Our target is catalase from Vibrio, possibly just one domain of it.

Target sequence: MKEDPQFKAVQTQLVGSVQQKAISNPRNFYQAGVLYRSLNEQDKQDLITNLAGDLNKVTDKEIKATMVSHFYRADKDYGTRLARATNTDLKQVAKLAAM

Starting minibinder sequence: DEEEEEEEEEEKALQTIYIYGRIGANMLRDPPPKVRLLGLAVILGFMPEIMEYRDDDSPRIRELVRSVVKELLEVIKNKGIRKDIIEQFKEFLQ

Predicted starting complex, target first:
């Protein structure tokens, strides 16, 4: 059972003993996953469409794959849909997310 | 030779900072409140990487970082986001 993860995640990131280094903590993407899963299907589709539109302006494939891997780490469905929408290699995304 | 390689690294950094900023701003502007909160969680995850470029040797990179952070602050300032979160973004500008 998870307590109010929204407040806990934000407070943990901000109140960490070295705030700037604590802000780089991957737990921010965990919170994004929680919030993604709370969206209805239409909101998920809109989110993917908008995000892919921005990502498809990126010409460097390594940067694009890295960006998608963050969303995959947040939630597998989130990253999978985004990889498809951006023509990004899903195997590369999953590998980067596991690092 | 070295100048050409430095130019490529500069352009990659500019693309990275630009896309983080674009994603953050667009997710924070979306109408549904849960999407706005999701966007905030995402951009807080990216901010440490953006801030590594704050003092980069390249003036183009430094200016882009400042521009991105200012835009994000303006977006959250006008959307009814909690003051404690807004103060976090102001700290990033310091």
């Amino acid at each position: 059972m998870k307590e109010d993860p929204q407040f806990k995640a934000v407070q943990t990131q901000l109140v960490g003993s070295v705030q700037q280094k604590a802000i780089s903590n991957p737990r921010n993407f965990y919170q994004a996953g929680v919030l993604y899963r709370s969206l209805n299907e239409q909101d998920k589709q809109d989110l993917i469409t908008n995000l892919a539109g921005d990502l498809n302006k990126v010409t460097d494939k390594e940067i694009k794959a890295t960006m998608v891997s963050h969303f995959y780490r947040a939630d597998k469905d989130y990253g999978t849909r985004l990889a498809r929408a951006t023509n990004t290699d899903l195997k590369q995304v999953a590998k980067l997310a596991a690092m | 030779d070295e100048e050409e390689e430095e130019e490529e690294e500069e352009e990659k950094a500019l693309q990275t900072i630009y896309i983080y900023g674009r994603i953050g701003a667009n997710m924070l502007r979306d109408p549904p409140p849960k999407v706005r909160l999701l966007g905030l969680a995402v951009i807080l995850g990216f901010m440490p990487e953006i801030m590594e470029y704050r003092d980069d040797d390249s003036p183009r990179i430094r200016e882009l970082v400042r521009s991105v952070v200012k835009e994000l602050l303006e977006v959250i300032k006008n959307k009814g986001i909690r003051k404690d979160i807004i103060e976090q973004f102001k700290e990033f500008l310091q």

Every structure and outcome here comes from computer prediction of the binding interface, and none from measurement.

We begin with T16D and R82V in the binder, and their predicted effect on binding, relative to the starting sequence, is to reduce it sharply. Thr16, in helix 1, only grazes the target's Ile63, and Arg82, in helix 4, only grazes the target's Phe7. With both changed, the model cannot place the binder reliably. An aspartate may be unwelcome beside a hydrophobic residue, but we cannot tell which mutation is responsible. The starting design remains our parent sequence.

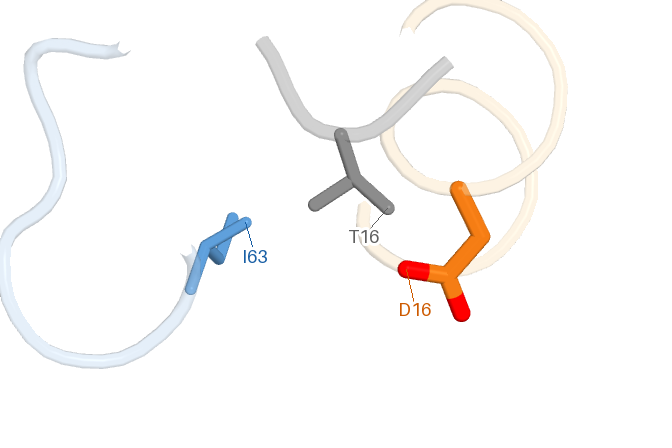
T16D beside the target's Ile63, with the old side chain gray, the new one orange and target residues blue. Dashes in these pictures mark polar contacts in a single prediction; the text follows the consensus of the predictions, so the two can differ.

Round two puts V35F and G45M on the target: a probable improvement. In a binder loop, Val35 rests against the target's Leu39, whereas Phe35 lies along the target's Asp43, Asp46 and Leu47. In helix 2, Gly45 has no side chain to offer, but Met45 reaches the target's Phe29, Ala32 and Phe71. Both plausibly bury more surface, though the pose also shifts and the credit cannot be divided. We carry both forward.

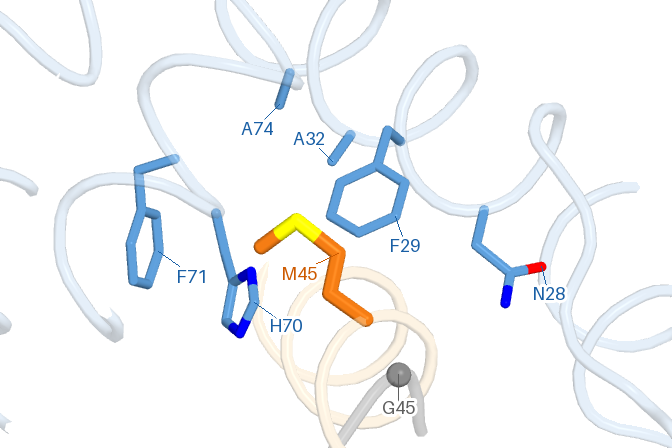
G45M among the target's Asn28, Phe29, Ala32, His70, Phe71 and Ala74.

Next, the binder with A41N is predicted to be a weaker hit than the parent sequence. Ala41, in helix 2, sits against the target's Ala32, and asparagine extends to the target's Leu35 as well. Those neighbours cannot hydrogen bond through their side chains, so a larger, polar amide is probably a poor fit. We keep alanine.

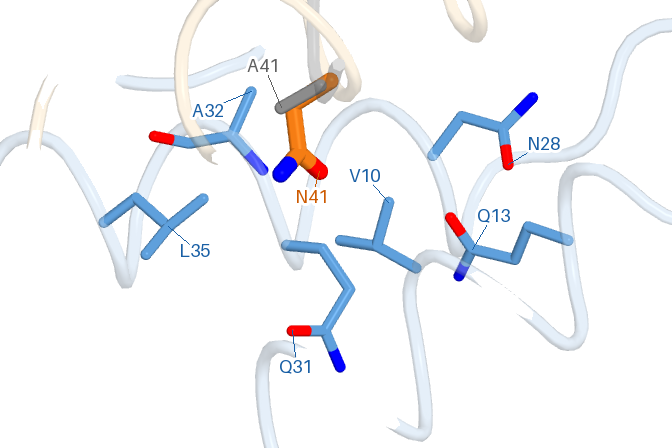
A41N near the target's Gln31, Ala32 and Leu35.

For the E49R variant, we'd expect binding on par with the parent sequence's. Glu49, in helix 2, hydrogen bonds to the target's His70, while arginine simply leans on that ring. Even reversing the charge makes little difference, suggesting that the hydrogen bond is dispensable. We leave this mutation behind.

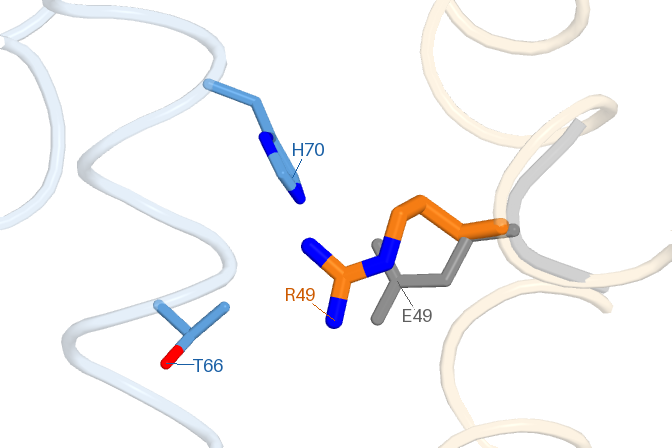
E49R with the target's Thr66 and His70.

In round five, what K34E and R82Q do to predicted binding is reduce it. Lys34, in the binder's loop, forms salt bridges with the target's Asp43 and Asp46. Glutamate loses them and sets a negative charge beside Asp43. Gln82, meanwhile, keeps arginine's contact and backbone hydrogen bond with the target's Gln11. Charge reversal is the likelier culprit, though it is not tested alone. Neither mutation stays.

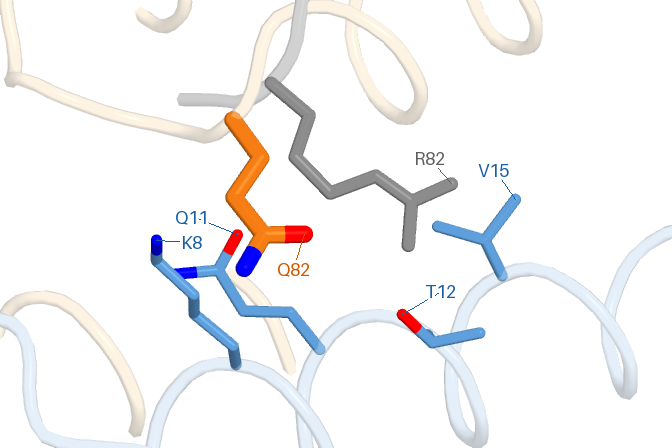
R82Q near the target's Lys8, Gln11, Thr12 and Val15.

Now M45G and R54K on the target: a probable impairment. Going back to glycine withdraws the binder's methionine from the target's Phe29, Ala32 and Phe71. Further along helix 2, Arg54 hydrogen bonds to the target backbone at Val18 and Gln19, while lysine finds no lasting partner. Either loss could matter, and the parent sequence stands.

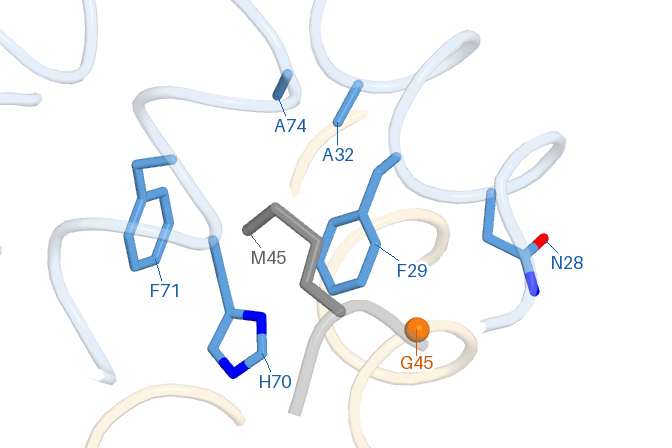
M45G facing the target's Phe29, Ala32 and Phe71.

The binder with R54S and G80Y comes out as a comparable predicted hit to the parent sequence. Ser54 gives up the hydrogen bonds to the target backbone and just brushes the target's Gln20. In helix 4, Tyr80 hardly engages the target's Phe7 and Gln11 any more than glycine does. A large ring seems to add little where it finds nothing to settle against. We adopt neither.

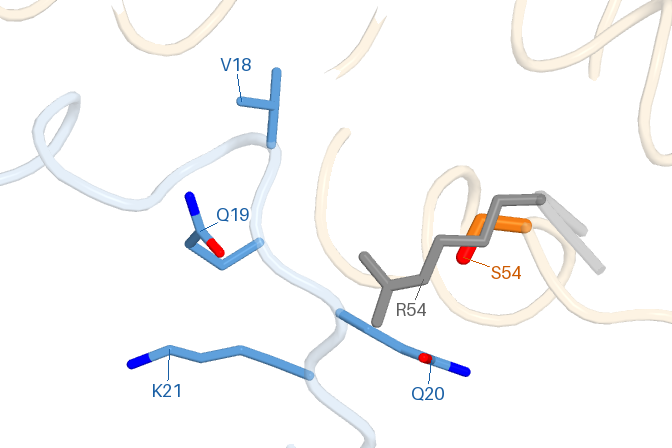
R54S near the target's Val18, Gln19, Gln20 and Lys21.

For R54T with F89V, we'd expect binding to match the parent sequence's. Thr54 has no persistent contact with the target, and shrinking Phe89 in helix 4 nearly removes its contact with the target's Val18. Both sets of interactions appear expendable here, and the parent sequence is unchanged.

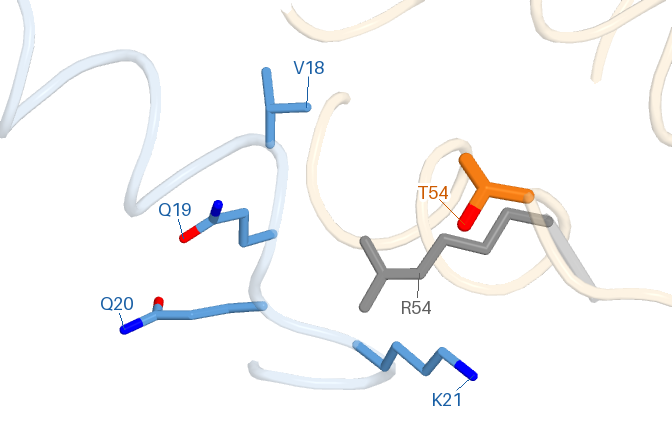
R54T opposite the target's Val18 through Lys21.

Round nine brings N26Y and I85V, whose modelled effect is to reduce binding. Asn26, in helix 1, hydrogen bonds to the target's Asp54. Tyrosine lies against that residue and hydrogen bonds to the target's Asn50 instead. In helix 4, Ile85 meets the target's Gln11, Leu14 and Val15, and the shorter valine loses Leu14. The cost could lie in that thinner hydrophobic packing or in the changed polar partner. We drop both.

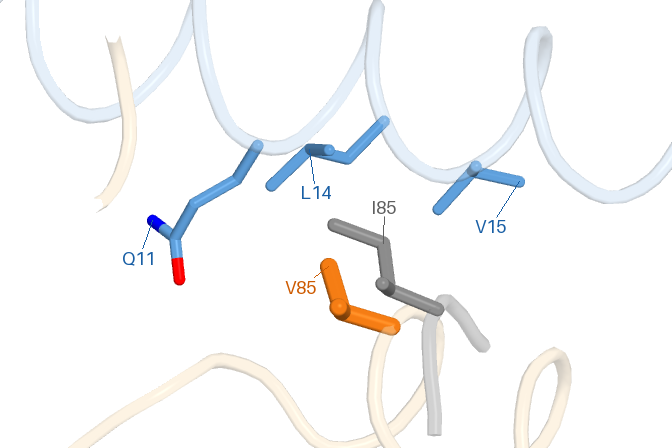
I85V against the target's Gln11, Leu14 and Val15.

Then R54N alone on the target: a probable wash. Asparagine loses the hydrogen bonds to the target's Val18 and Gln19 and only skims its Gln20. This isolates binder position 54 and suggests those bonds contribute little. By inference, round six owes its decline more to losing our Met45, although we have not seen Lys54 by itself. Arg54 stays.

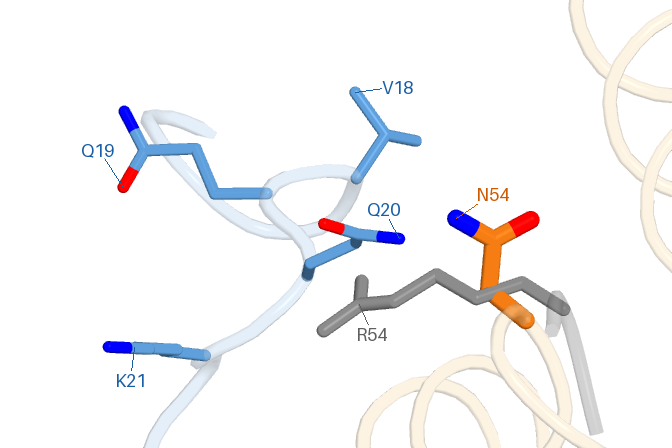
R54N alongside the target's Val18, Gln19 and Gln20.

The binder with L37F and Q88H is a weaker predicted hit than the parent sequence. Leu37, in helix 2, touches the target's Gln6, Phe7 and Leu35, but phenylalanine keeps only Phe7. In helix 4, Gln88 touches the target's Gln19 and hydrogen bonds to its backbone at Gly16. Histidine bonds to Gln19 instead and adds contact with the target's Val15 and Val18. Perhaps the rigid ring at 37 fits less well than leucine, but the effects are entangled. Both are set aside.

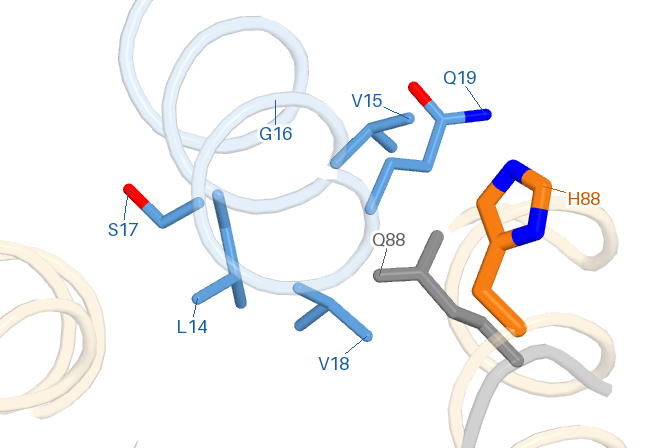
Q88H near the target's Val15, Gly16, Val18 and Gln19.

With F46M and R82K, we'd expect weaker binding than the parent sequence's. Phe46, in helix 2, nestles against the target's His70 and Phe71, and methionine holds neither steadily. Lys82 preserves the interactions with the target's Gln11 but brings a positive charge near its Lys8. Lost aromatic packing and repulsion are both reasonable explanations. We keep the parent sequence.

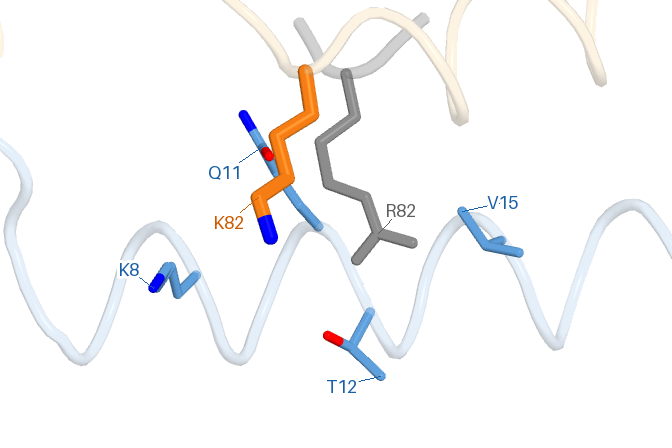
R82K beside the target's Lys8 and Gln11.

In round thirteen, what E49K does to predicted binding is improve it. Our Lys49 gives up glutamate's hydrogen bond to the target's His70 and scarcely reaches that residue, and nothing new forms elsewhere. The contacts do not explain this gain. Nor does positive charge alone, since arginine here makes no real difference. E49K joins the parent sequence.

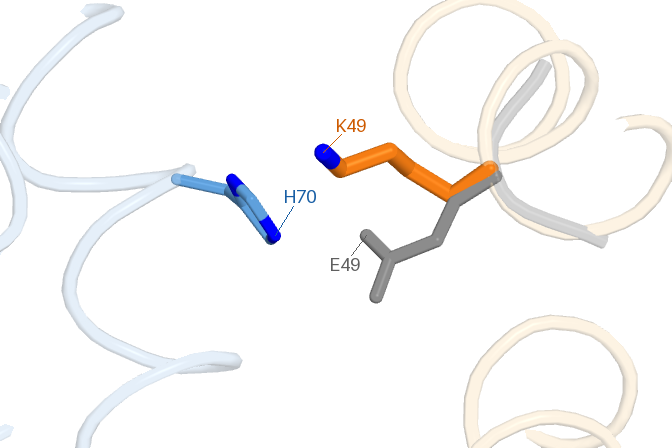
E49K next to the target's His70.

Next, L44M on the target: a probable improvement. Leu44, in helix 2, contacts the target's Gln13, Leu14 and Asn28. Methionine retains Leu14 and the backbone hydrogen bond to Asn28, while the other packing falls away. An unbranched, flexible side chain may sit more comfortably, but the contacts show no clear reason. We carry it forward.

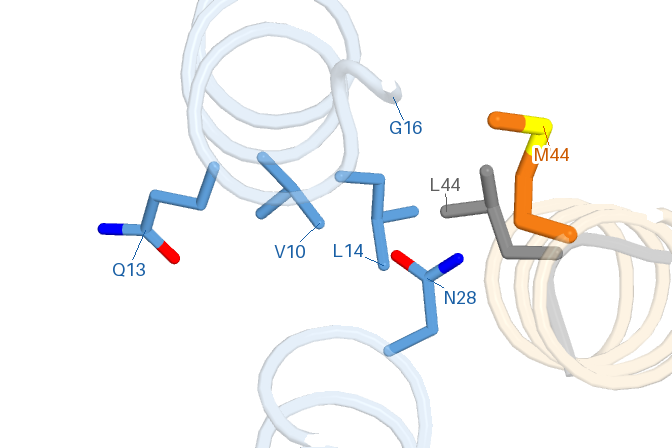
L44M among the target's Gln13, Leu14 and Asn28.

The binder with Y20K and A41E is predicted to be a far weaker hit than the parent sequence. Tyr20, in helix 1, lies against the target's Met67 and His70. Lysine keeps Met67 and the hydrogen bond to His70, but loses the packing against that ring. Our Glu41 pushes a charge against the target's Ala32 and Leu35. That echoes the asparagine result and suggests this spot dislikes larger polar groups, though losing tyrosine may contribute too. Neither is kept.

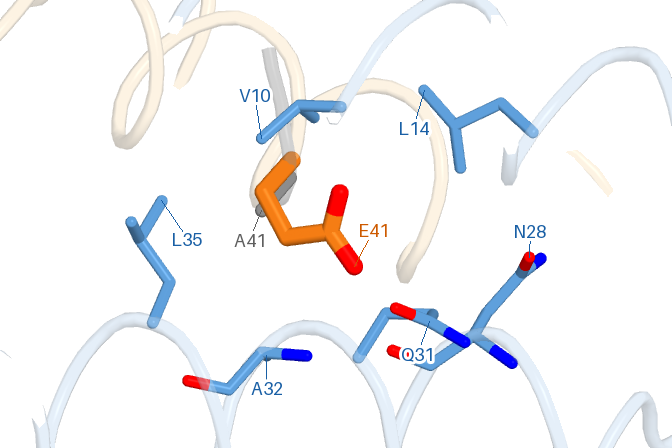
A41E near the target's Gln31, Ala32 and Leu35.

For I19S with R82M, we'd expect binding to be much stronger than the parent sequence's. Ile19, in helix 1, touches the target's Val58 and Met67, and serine keeps only Met67. Arg82 by now has no stable contact, whereas Met82 settles against the target's Phe7, Gln11 and Leu14. The pose shifts, and our Lys12 and Arg22 gain salt bridges to the target's Asp60 and Asp54, respectively. A long, nonpolar side chain plausibly suits position 82, and the smaller serine may let helix 1 reseat, but neither mutation is isolated. We keep both.

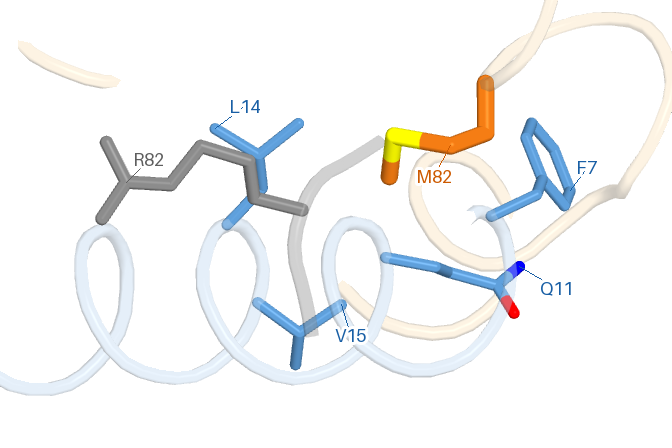
R82M with the target's Phe7, Gln11, Leu14 and Val15, the old binder overlaid on the new pose.

That gives us the best design of the run, carrying I19S, V35F, L44M, G45M, E49K and R82M. Its interface is modelled with confidence, and its predicted binding is far better than the starting design's.

Final sequence: DEEEEEEEEEEKALQTIYSYGRIGANMLRDPPPKFRLLGLAVIMMFMPKIMEYRDDDSPRIRELVRSVVKELLEVIKNKGIMKDIIEQFKEFLQ

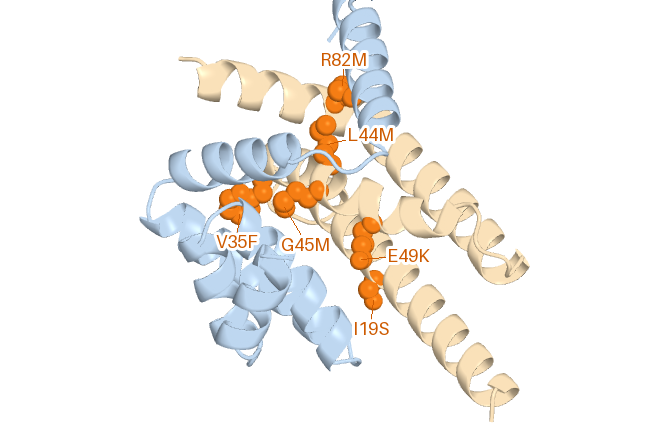
The whole final complex, with the target pale blue, the binder pale orange and side chains that differ from the start as orange spheres.

So what does this target want? The predictions favor a hydrophobic centre on binder helix 2. Met45 reaches the target's Phe29, Ala32 and Phe71, and an aromatic Phe46 meets its Met67, His70 and Phe71. Beside them, the models prefer a small alanine at 41, methionine at 44 and leucine at 37.

Around that centre, the favored design has binder Tyr20 against the target's Met67 and His70, a bulky Phe35 against its Leu47, and a long, nonpolar Met82 against its Phe7 and Leu14. Positive binder residues pair with the target's acids: Lys34 with Asp43 and Asp46, Lys12 with Asp60 and Glu62, and Arg22 with Asp54. Serine at 19 comes only together with Met82, lysine at 49 is favored for reasons we cannot see, and position 54 appears tolerant.

The predictions argue against larger polar groups at binder position 41. Less directly, because these mutations come in pairs, they also discourage a negative charge at 34, an empty position 45, and the loss of the aromatic rings at 20 and 46.